User: The target is a RusA family crossover junction endodeoxyribonuclease from Cyanophyceae.

Target sequence: MTVRQEAEKYWLSEQKATTGFVMLQVTYFYDAIAIDVDNIVKPIQDAIIGLAYVDDDQITDVLVRKRNLSSNFRIENMTSTLAEGFSRGNEFLHIVVTDAPDQEVLI

Starting nanobody, numbered sequentially: QVQLVESGGGLVQAGGSLRLSCAASRRTFPIDERAWFRQAPGKEREFVAKIGIGSDTTTYGDSVKGRFTISRDKGKNTVYLQMDSLKPEDTAVYYCAAVRIFTFSSILIEIEYWGQGTQVTVSS

Structure prediction before any mutation:
Amino acid sequence: MTVRQEAEKYWLSEQKATTGFVMLQVTYFYDAIAIDVDNIVKPIQDAIIGLAYVDDDQITDVLVRKRNLSSNFRIENMTSTLAEGFSRGNEFLHIVVTDAPDQEVLI
Amino acid sequence: QVQLVESGGGLVQAGGSLRLSCAASRRTFPIDERAWFRQAPGKEREFVAKIGIGSDTTTYGDSVKGRFTISRDKGKNTVYLQMDSLKPEDTAVYYCAAVRIFTFSSILIEIEYWGQGTQVTVSS
């Protein structure tokens, strides 16, 4: 079952999220052996585009990282979804879609 | 598209109170959490309070716990932040947020919507 198929099950009755620019943040919390970071970005973008954002042009920023689930983390902002992910004890993907940063600022 | 509009900000003396409101647009879809954040000049955005929609479970940042109260009006898609015992360090732009959460299998997705903010200034 693909990420898009999973997302579509939940988004069938949804309004569009936004028509403006967005940022995508993906954290892959792996258990034993992780796949390469490059291999997780494209499938996630494809799954989200049709449900939320119409095409790649709306995504201006992508942050992708992988972290070993058995590591000790200092977490500055523990969201409800992140806490749920950790409580499961298995690998998971945490995906945040939010407004794009100021397009005139480069960090 | 969800639109969030904050109101109720302003100037108040230390020790005073303010109540912020955050109205969501009439074209609403399921939202799982509503929250308040704030950002003072030169500082990072700071979590203030959140409320789970449905559960009404509330969570507060350490710096405001005991002084601020988040609540909602179920019928009007409006959340409030009651701010009591205000201090000069509470001076900031206050932002409301709405979060749609999708949880399936090993995939957890948050979609965040933000308001434009309302200024709160606490004078000594």
């Amino acid at each position: 079952m693909t990420v898009r198929q999973e997302a579509e099950k939940y988004w069938l009755s949804e309004q569009k999220a936004t028509t403006g620019f967005v940022m995508l943040q993906v954290t892959y919390f792996y258990d034993a052996i992780a796949i390469d970071v490059d291999n997780i970005v494209k499938p996630i973008q494809d799954a989200i585009i049709g449900l939320a954002y119409v095409d790649d042009d709306q995504i201006t920023d992508v942050l992708v990282r992988k972290r070993n689930l058995s590591s000790n983390f200092r977490i500055e902002n523990m969201t409800s979804t992140l806490a749920e992910g950790f409580s499961r004890g298995n690998e998971f993907l945490h995906i945040v879609v939010t407004d794009a940063p100021d397009q005139e600022v480069l960090i | 598209q969800v639109q969030l509009v904050e109101s109720g900000g302003g100037l108040v003396q230390a020790g005073g109170s303010l109540r912020l409101s955050c109205a969501a647009s009439r074209r609403t879809f399921p939202i799982d959490e509503r929250a308040w954040f704030r950002q003072a000049p030169g500082k990072e955005r700071e979590f203030v309070a959140k409320i789970g929609i449905g559960s009404d479970t509330t969570t507060y940042g350490d710096s405001v716990k005991g002084r601020f109260t988040i609540s909602r009006d179920k019928g009007k898609n409006t959340v409030y932040l009651q701010m009591d015992s205000l201090k000069p360090e509470d001076t900031a732009v206050y932002y409301c947020a709405a979060v749609r959460i999708f949880t399936f299998s090993s995939i957890l997705i948050e979609i965040e919507y933000w308001g434009q903010g309302t200024q709160v200034t606490v004078s000594s």

Every structure and binding outcome here is a computed prediction, with nothing measured.

What does the nanobody mutation F104I do in the first trial?

Reply: Predicted binding is stronger, and F104I becomes the running best. In CDR3, the phenylalanine lies against the target's helical E6, A7 and Y10, while isoleucine touches only E6. The binder's E110 also stops packing against target T81. These losses don't explain the gain.

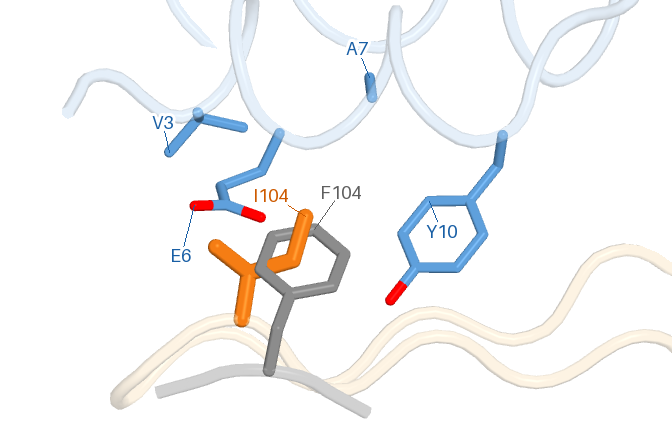
F104I beside target V3, E6, A7 and Y10, with the old side chain gray, the new one orange and target residues blue. Only one of the repeated predictions is pictured each time, with dashes for its possible hydrogen bonds; the text follows the consensus of the predictions, so the two can differ.

User: What about F29D, in CDR1?

Reply: Predicted binding is about the same, so F29 stays. Phenylalanine touches target Q15 and aspartate finds no lasting partner, which suggests that this contact matters little.

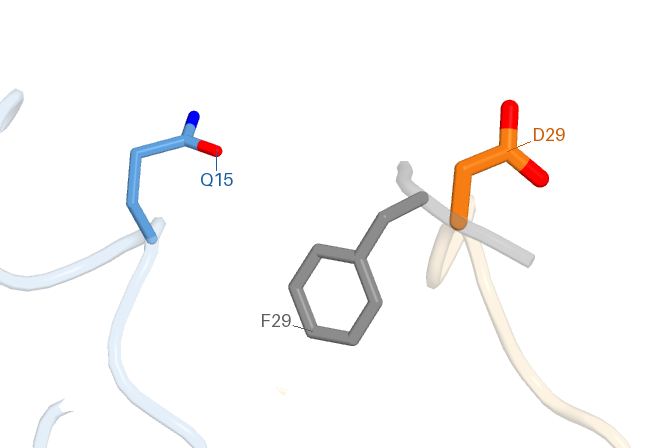
F29D near target Q15.

User: How does L108T/I109V fare in CDR3?

Reply: It is expected to hurt badly. In the running best, L108 nestles among target T81, E84, G85 and F92 and forms backbone hydrogen bonds with L93 and I95, while binder I109 rests on I95. The variant cannot be placed reliably. Smaller side chains may bury too little nonpolar surface, but neither mutation can be blamed alone.

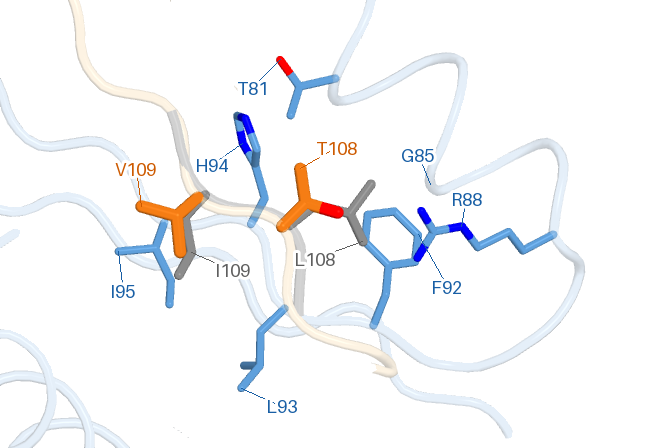
L108T/I109V with target T81, G85, F92 and I95.

User: And L108F?

Reply: Predicted binding is essentially unchanged, and leucine stays. The ring keeps the backbone bonds and trades target T81 for R88. Elsewhere, the binder gains contacts with target A17 and F92. The site seems to accept a larger hydrophobic group without rewarding it.

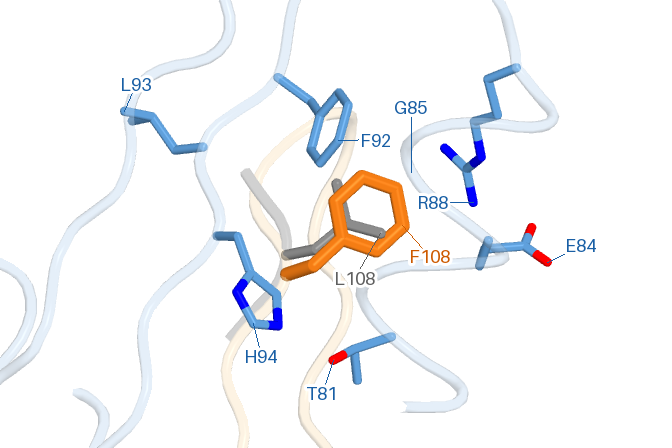
L108F among target T81, E84, G85, R88 and F92.

User: What does F102L do?

Reply: It is expected to make little difference, so F102 remains. This CDR3 ring touches target Y10 and L51, whereas leucine reaches only L51. An aromatic side chain appears dispensable here.

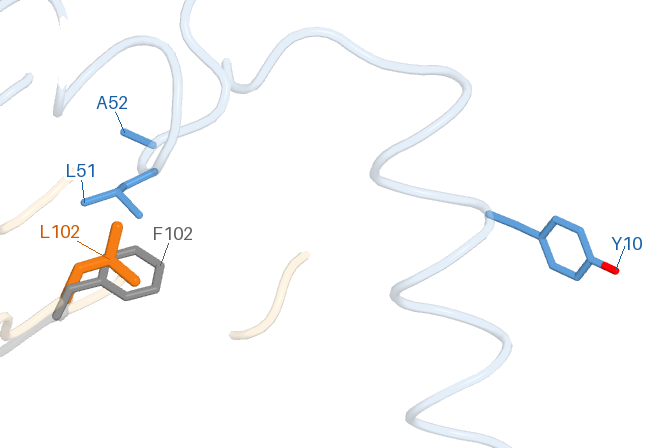
F102L beside target Y10, L51 and A52.

User: What happens with E112D?

Reply: Predicted binding is weaker. Late in CDR3, E112 lies across target V96 and T98 and hydrogen-bonds to T98. Aspartate still touches T98 and pairs with the backbone of target V97, but loses the V96 contact and the T98 bond. Since the charge is the same, shorter reach is the likely cause.

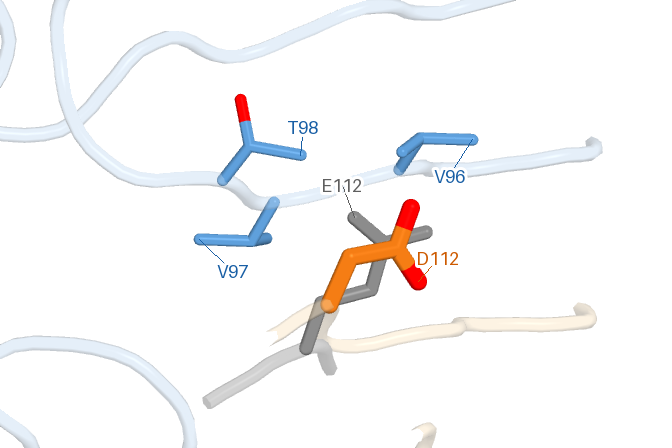
E112D against target V96, V97 and T98.

User: And its neighbour, with I111Y?

Reply: Predicted binding is much weaker. The isoleucine sits against target A52 and V97, and with tyrosine no dependable binding arrangement emerges. The long ring may simply not fit.

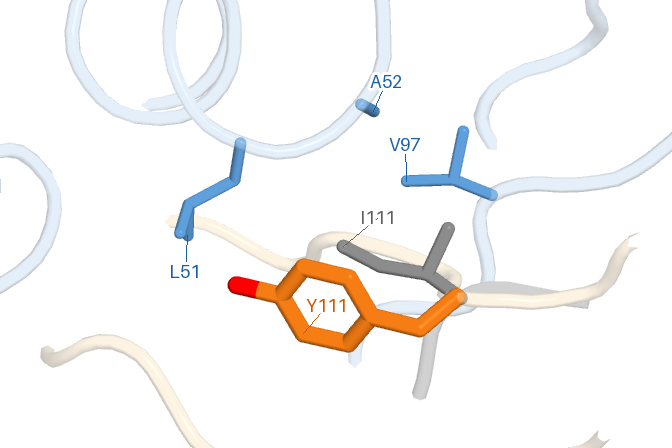
I111Y laid onto the earlier design's pose, near target L51, A52 and V97.

User: How about T103P/S106N?

Reply: This pair is expected to hurt. Binder T103 only grazes target R88, while P103 makes a backbone hydrogen bond to target Y10. N106 keeps serine's backbone pairing with target L93 and adds contact with F92. However, binder Q1, I101 and L108 lose contacts with target T19, T81 and G85, respectively. Proline's rigidity might distort CDR3, though this trial doesn't isolate it.

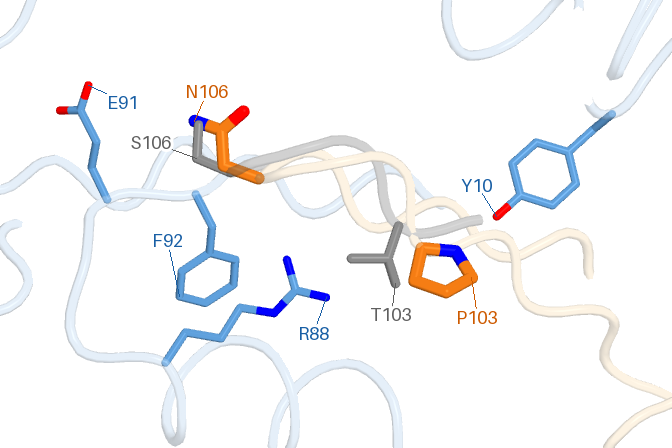
T103P/S106N with target Y10, R88, E91 and F92.

User: What does L108V give?

Reply: Weaker predicted binding. Valine preserves the backbone bonds and touches target H94 in place of G85, while binder E110 stops packing against target T79. The shorter side chain probably fills the site less well than leucine or phenylalanine.

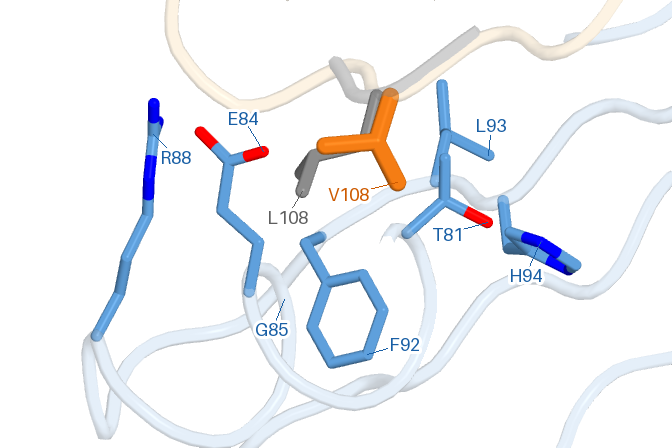
L108V among target T81, E84, G85, F92 and H94.

User: And I107R/L108Q?

Reply: Predicted binding is far weaker, with no trustworthy placement on the target. Binder I107 normally meets the nonpolar target residues V3, L93 and I95, and L108 covers target F92. Burying charged or polar groups there is plausibly costly, but their separate effects are unknown.

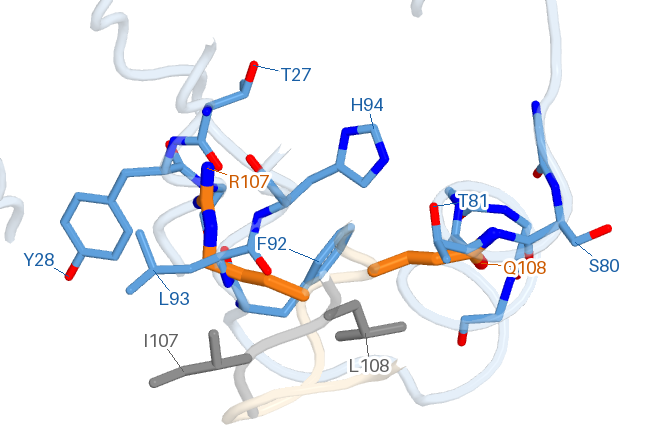
I107R/L108Q laid onto the earlier design's pose, near target T81, E84, F92 and L93.

User: What about L108N alone?

Reply: It is expected to hurt severely. Leucine's fit against target T81, E84, G85 and F92 gives way to a complex too uncertain to interpret. Asparagine is similar in shape but polar, so this single mutation points to a need for hydrophobicity.

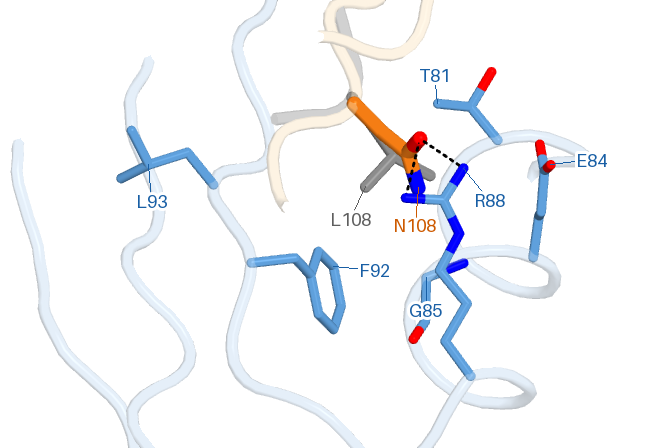
L108N with target T81, E84, G85 and F92.

User: How does I109L/Y113V do?

Reply: Predicted binding weakens. L109 adds target I48 and L51 to isoleucine's I95 contact, and neither residue at binder position 113 touches the target consistently. Meanwhile, the binder loses packing against target G85 and V97, along with E112's hydrogen bond to target T98. Those losses may outweigh the gains, and either mutation could be responsible.

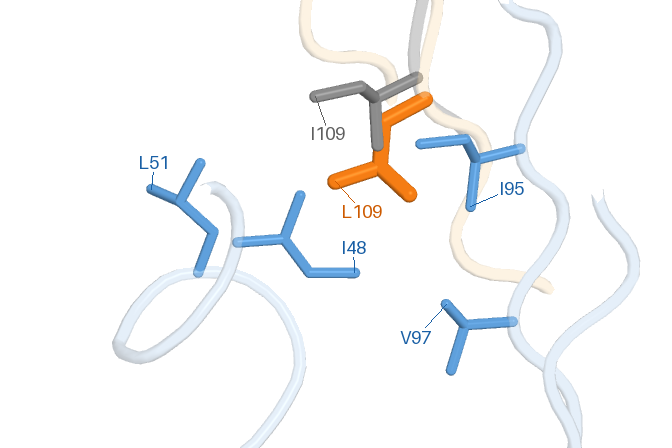
I109L beside target I48, L51, I95 and V97.

User: What follows from E110T?

Reply: It is expected to hurt. The glutamate hydrogen-bonds to target T79, T81 and H94. Threonine loses those bonds, though it touches T81, and the binder shifts, its backbone pairing at this position sliding from target I95 and V97 to L93 and I95. Glutamate's long polar side chain may help keep the strands aligned.

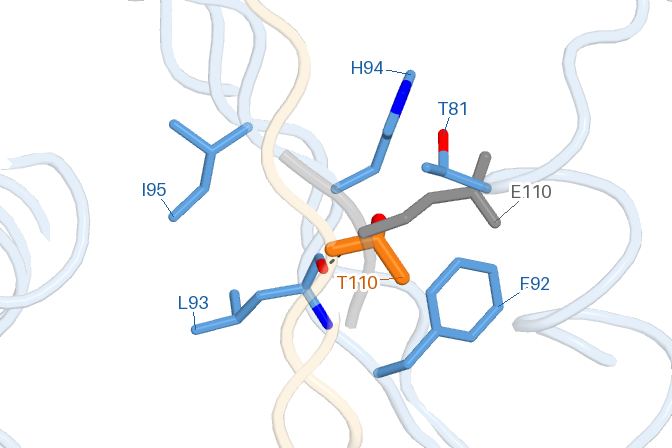
E110T with the old binder laid onto the new pose, near target T81, L93, H94 and I95.

User: And F102D?

Reply: Predicted binding is weaker. Packing against target Y10 and L51 disappears, the binder moves, and aspartate ends up near target E8. Since leucine is tolerated, lost nonpolar contact and repulsion between negative charges are both plausible causes.

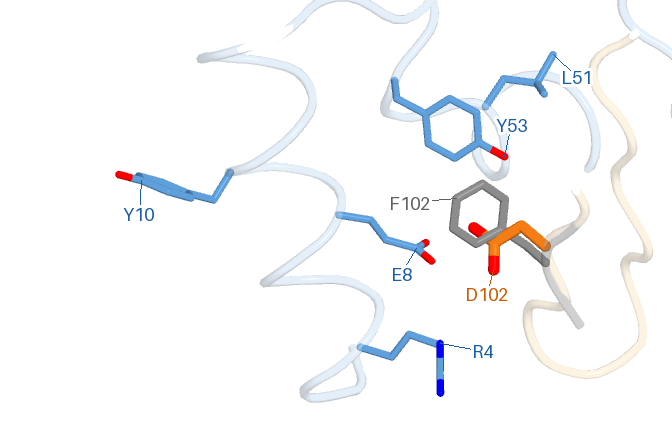
F102D near target E8, Y10 and L51.

User: What about S106N/I107W?

Reply: The pair is expected to help and joins F104I in the running best. N106 keeps the backbone pairing with target L93, touches F92 and hydrogen-bonds to the backbone of E91. W107 retains isoleucine's contacts with target V3, L93 and I95 and extends to I44 and A47. The large ring probably fills this hydrophobic patch more fully, but neither mutation is tested alone.

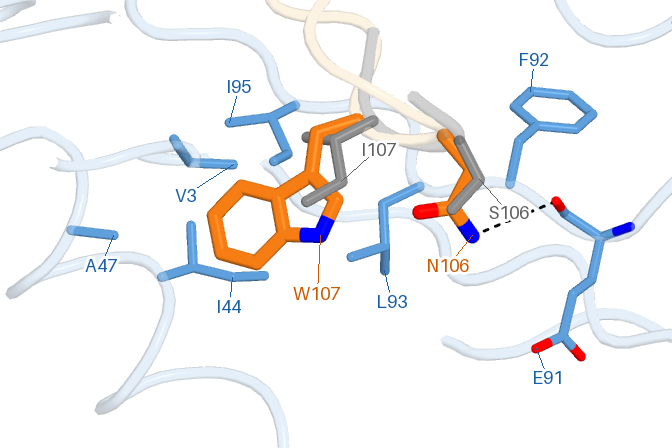
S106N/I107W among target V3, I44, A47, E91, F92, L93 and I95.

User: How does N106V/E112I compare with that?

Reply: Its predicted binding is weaker, so it is not kept. Both positions retain their backbone pairing, but V106 loses target E91 and F92, and I112 loses target T98 while still touching V96. Binder I104 gains contact with target A7 and Y10. Neither new side chain can hydrogen-bond, which may contribute, though the cost cannot be divided between them.

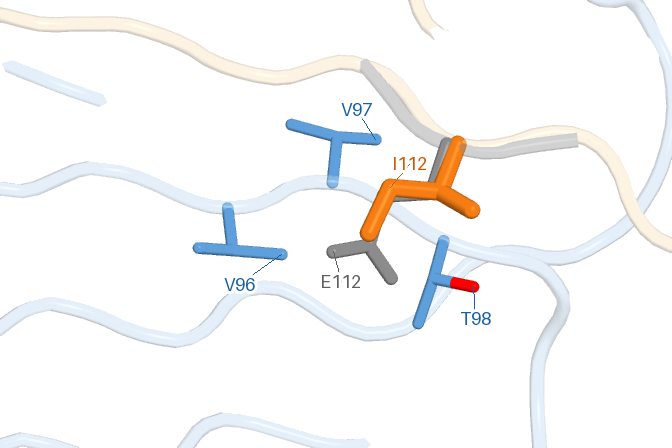
E112I against target V96, V97 and T98.

User: And E112Y?

Reply: Predicted binding is stronger, making this the running best. Tyrosine keeps the packing against target V96 and T98 and the backbone pairing with V97, despite losing glutamate's hydrogen bond to T98. The binder's framework W114 gains a hydrogen bond to target D99. Covering both V96 and T98, which neither aspartate nor isoleucine manages, may matter more than charge or the lost bond.

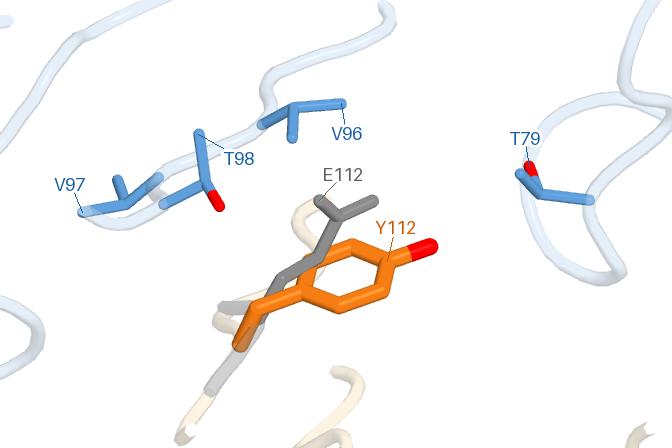
E112Y with target T79, V96, V97 and T98.

User: Which design is best overall, and what does this target want?

Reply: The best carries F104I/S106N/I107W/E112Y, with a confidently modelled interface and much stronger predicted binding than the start.

Final sequence: QVQLVESGGGLVQAGGSLRLSCAASRRTFPIDERAWFRQAPGKEREFVAKIGIGSDTTTYGDSVKGRFTISRDKGKNTVYLQMDSLKPEDTAVYYCAAVRIFTISNWLIEIYYWGQGTQVTVSS

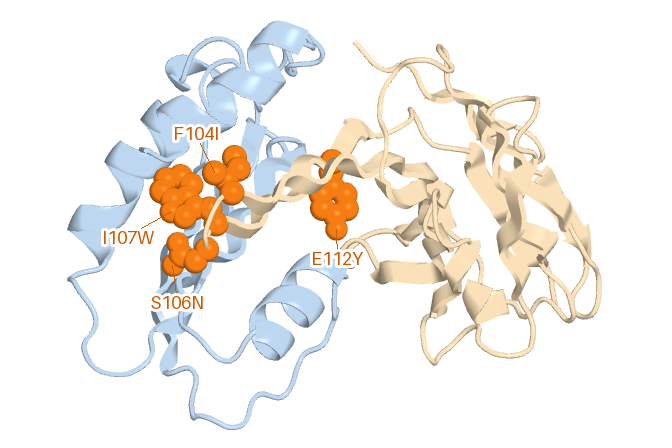
The whole final complex, with the target pale blue, the binder pale orange and the F104I/S106N/I107W/E112Y side chains as orange spheres.

The predictions favor a CDR3 whose positions 106, 108, 110 and 112 pair backbone to backbone with the target strand from L93 to V97. Along that binder stretch, they favor asparagine at 106 together with tryptophan at 107, leucine or phenylalanine at 108, glutamate at 110 for hydrogen bonding, and tyrosine at 112 for broad packing. Isoleucine remains the best-supported choice at 109 and 111. Earlier in the loop, they prefer isoleucine over phenylalanine at 104 and a hydrophobic residue at 102.

They argue against a small or polar residue at binder position 108, tyrosine at 111, shortened side chains at 110 or 112, and a negative charge at 102.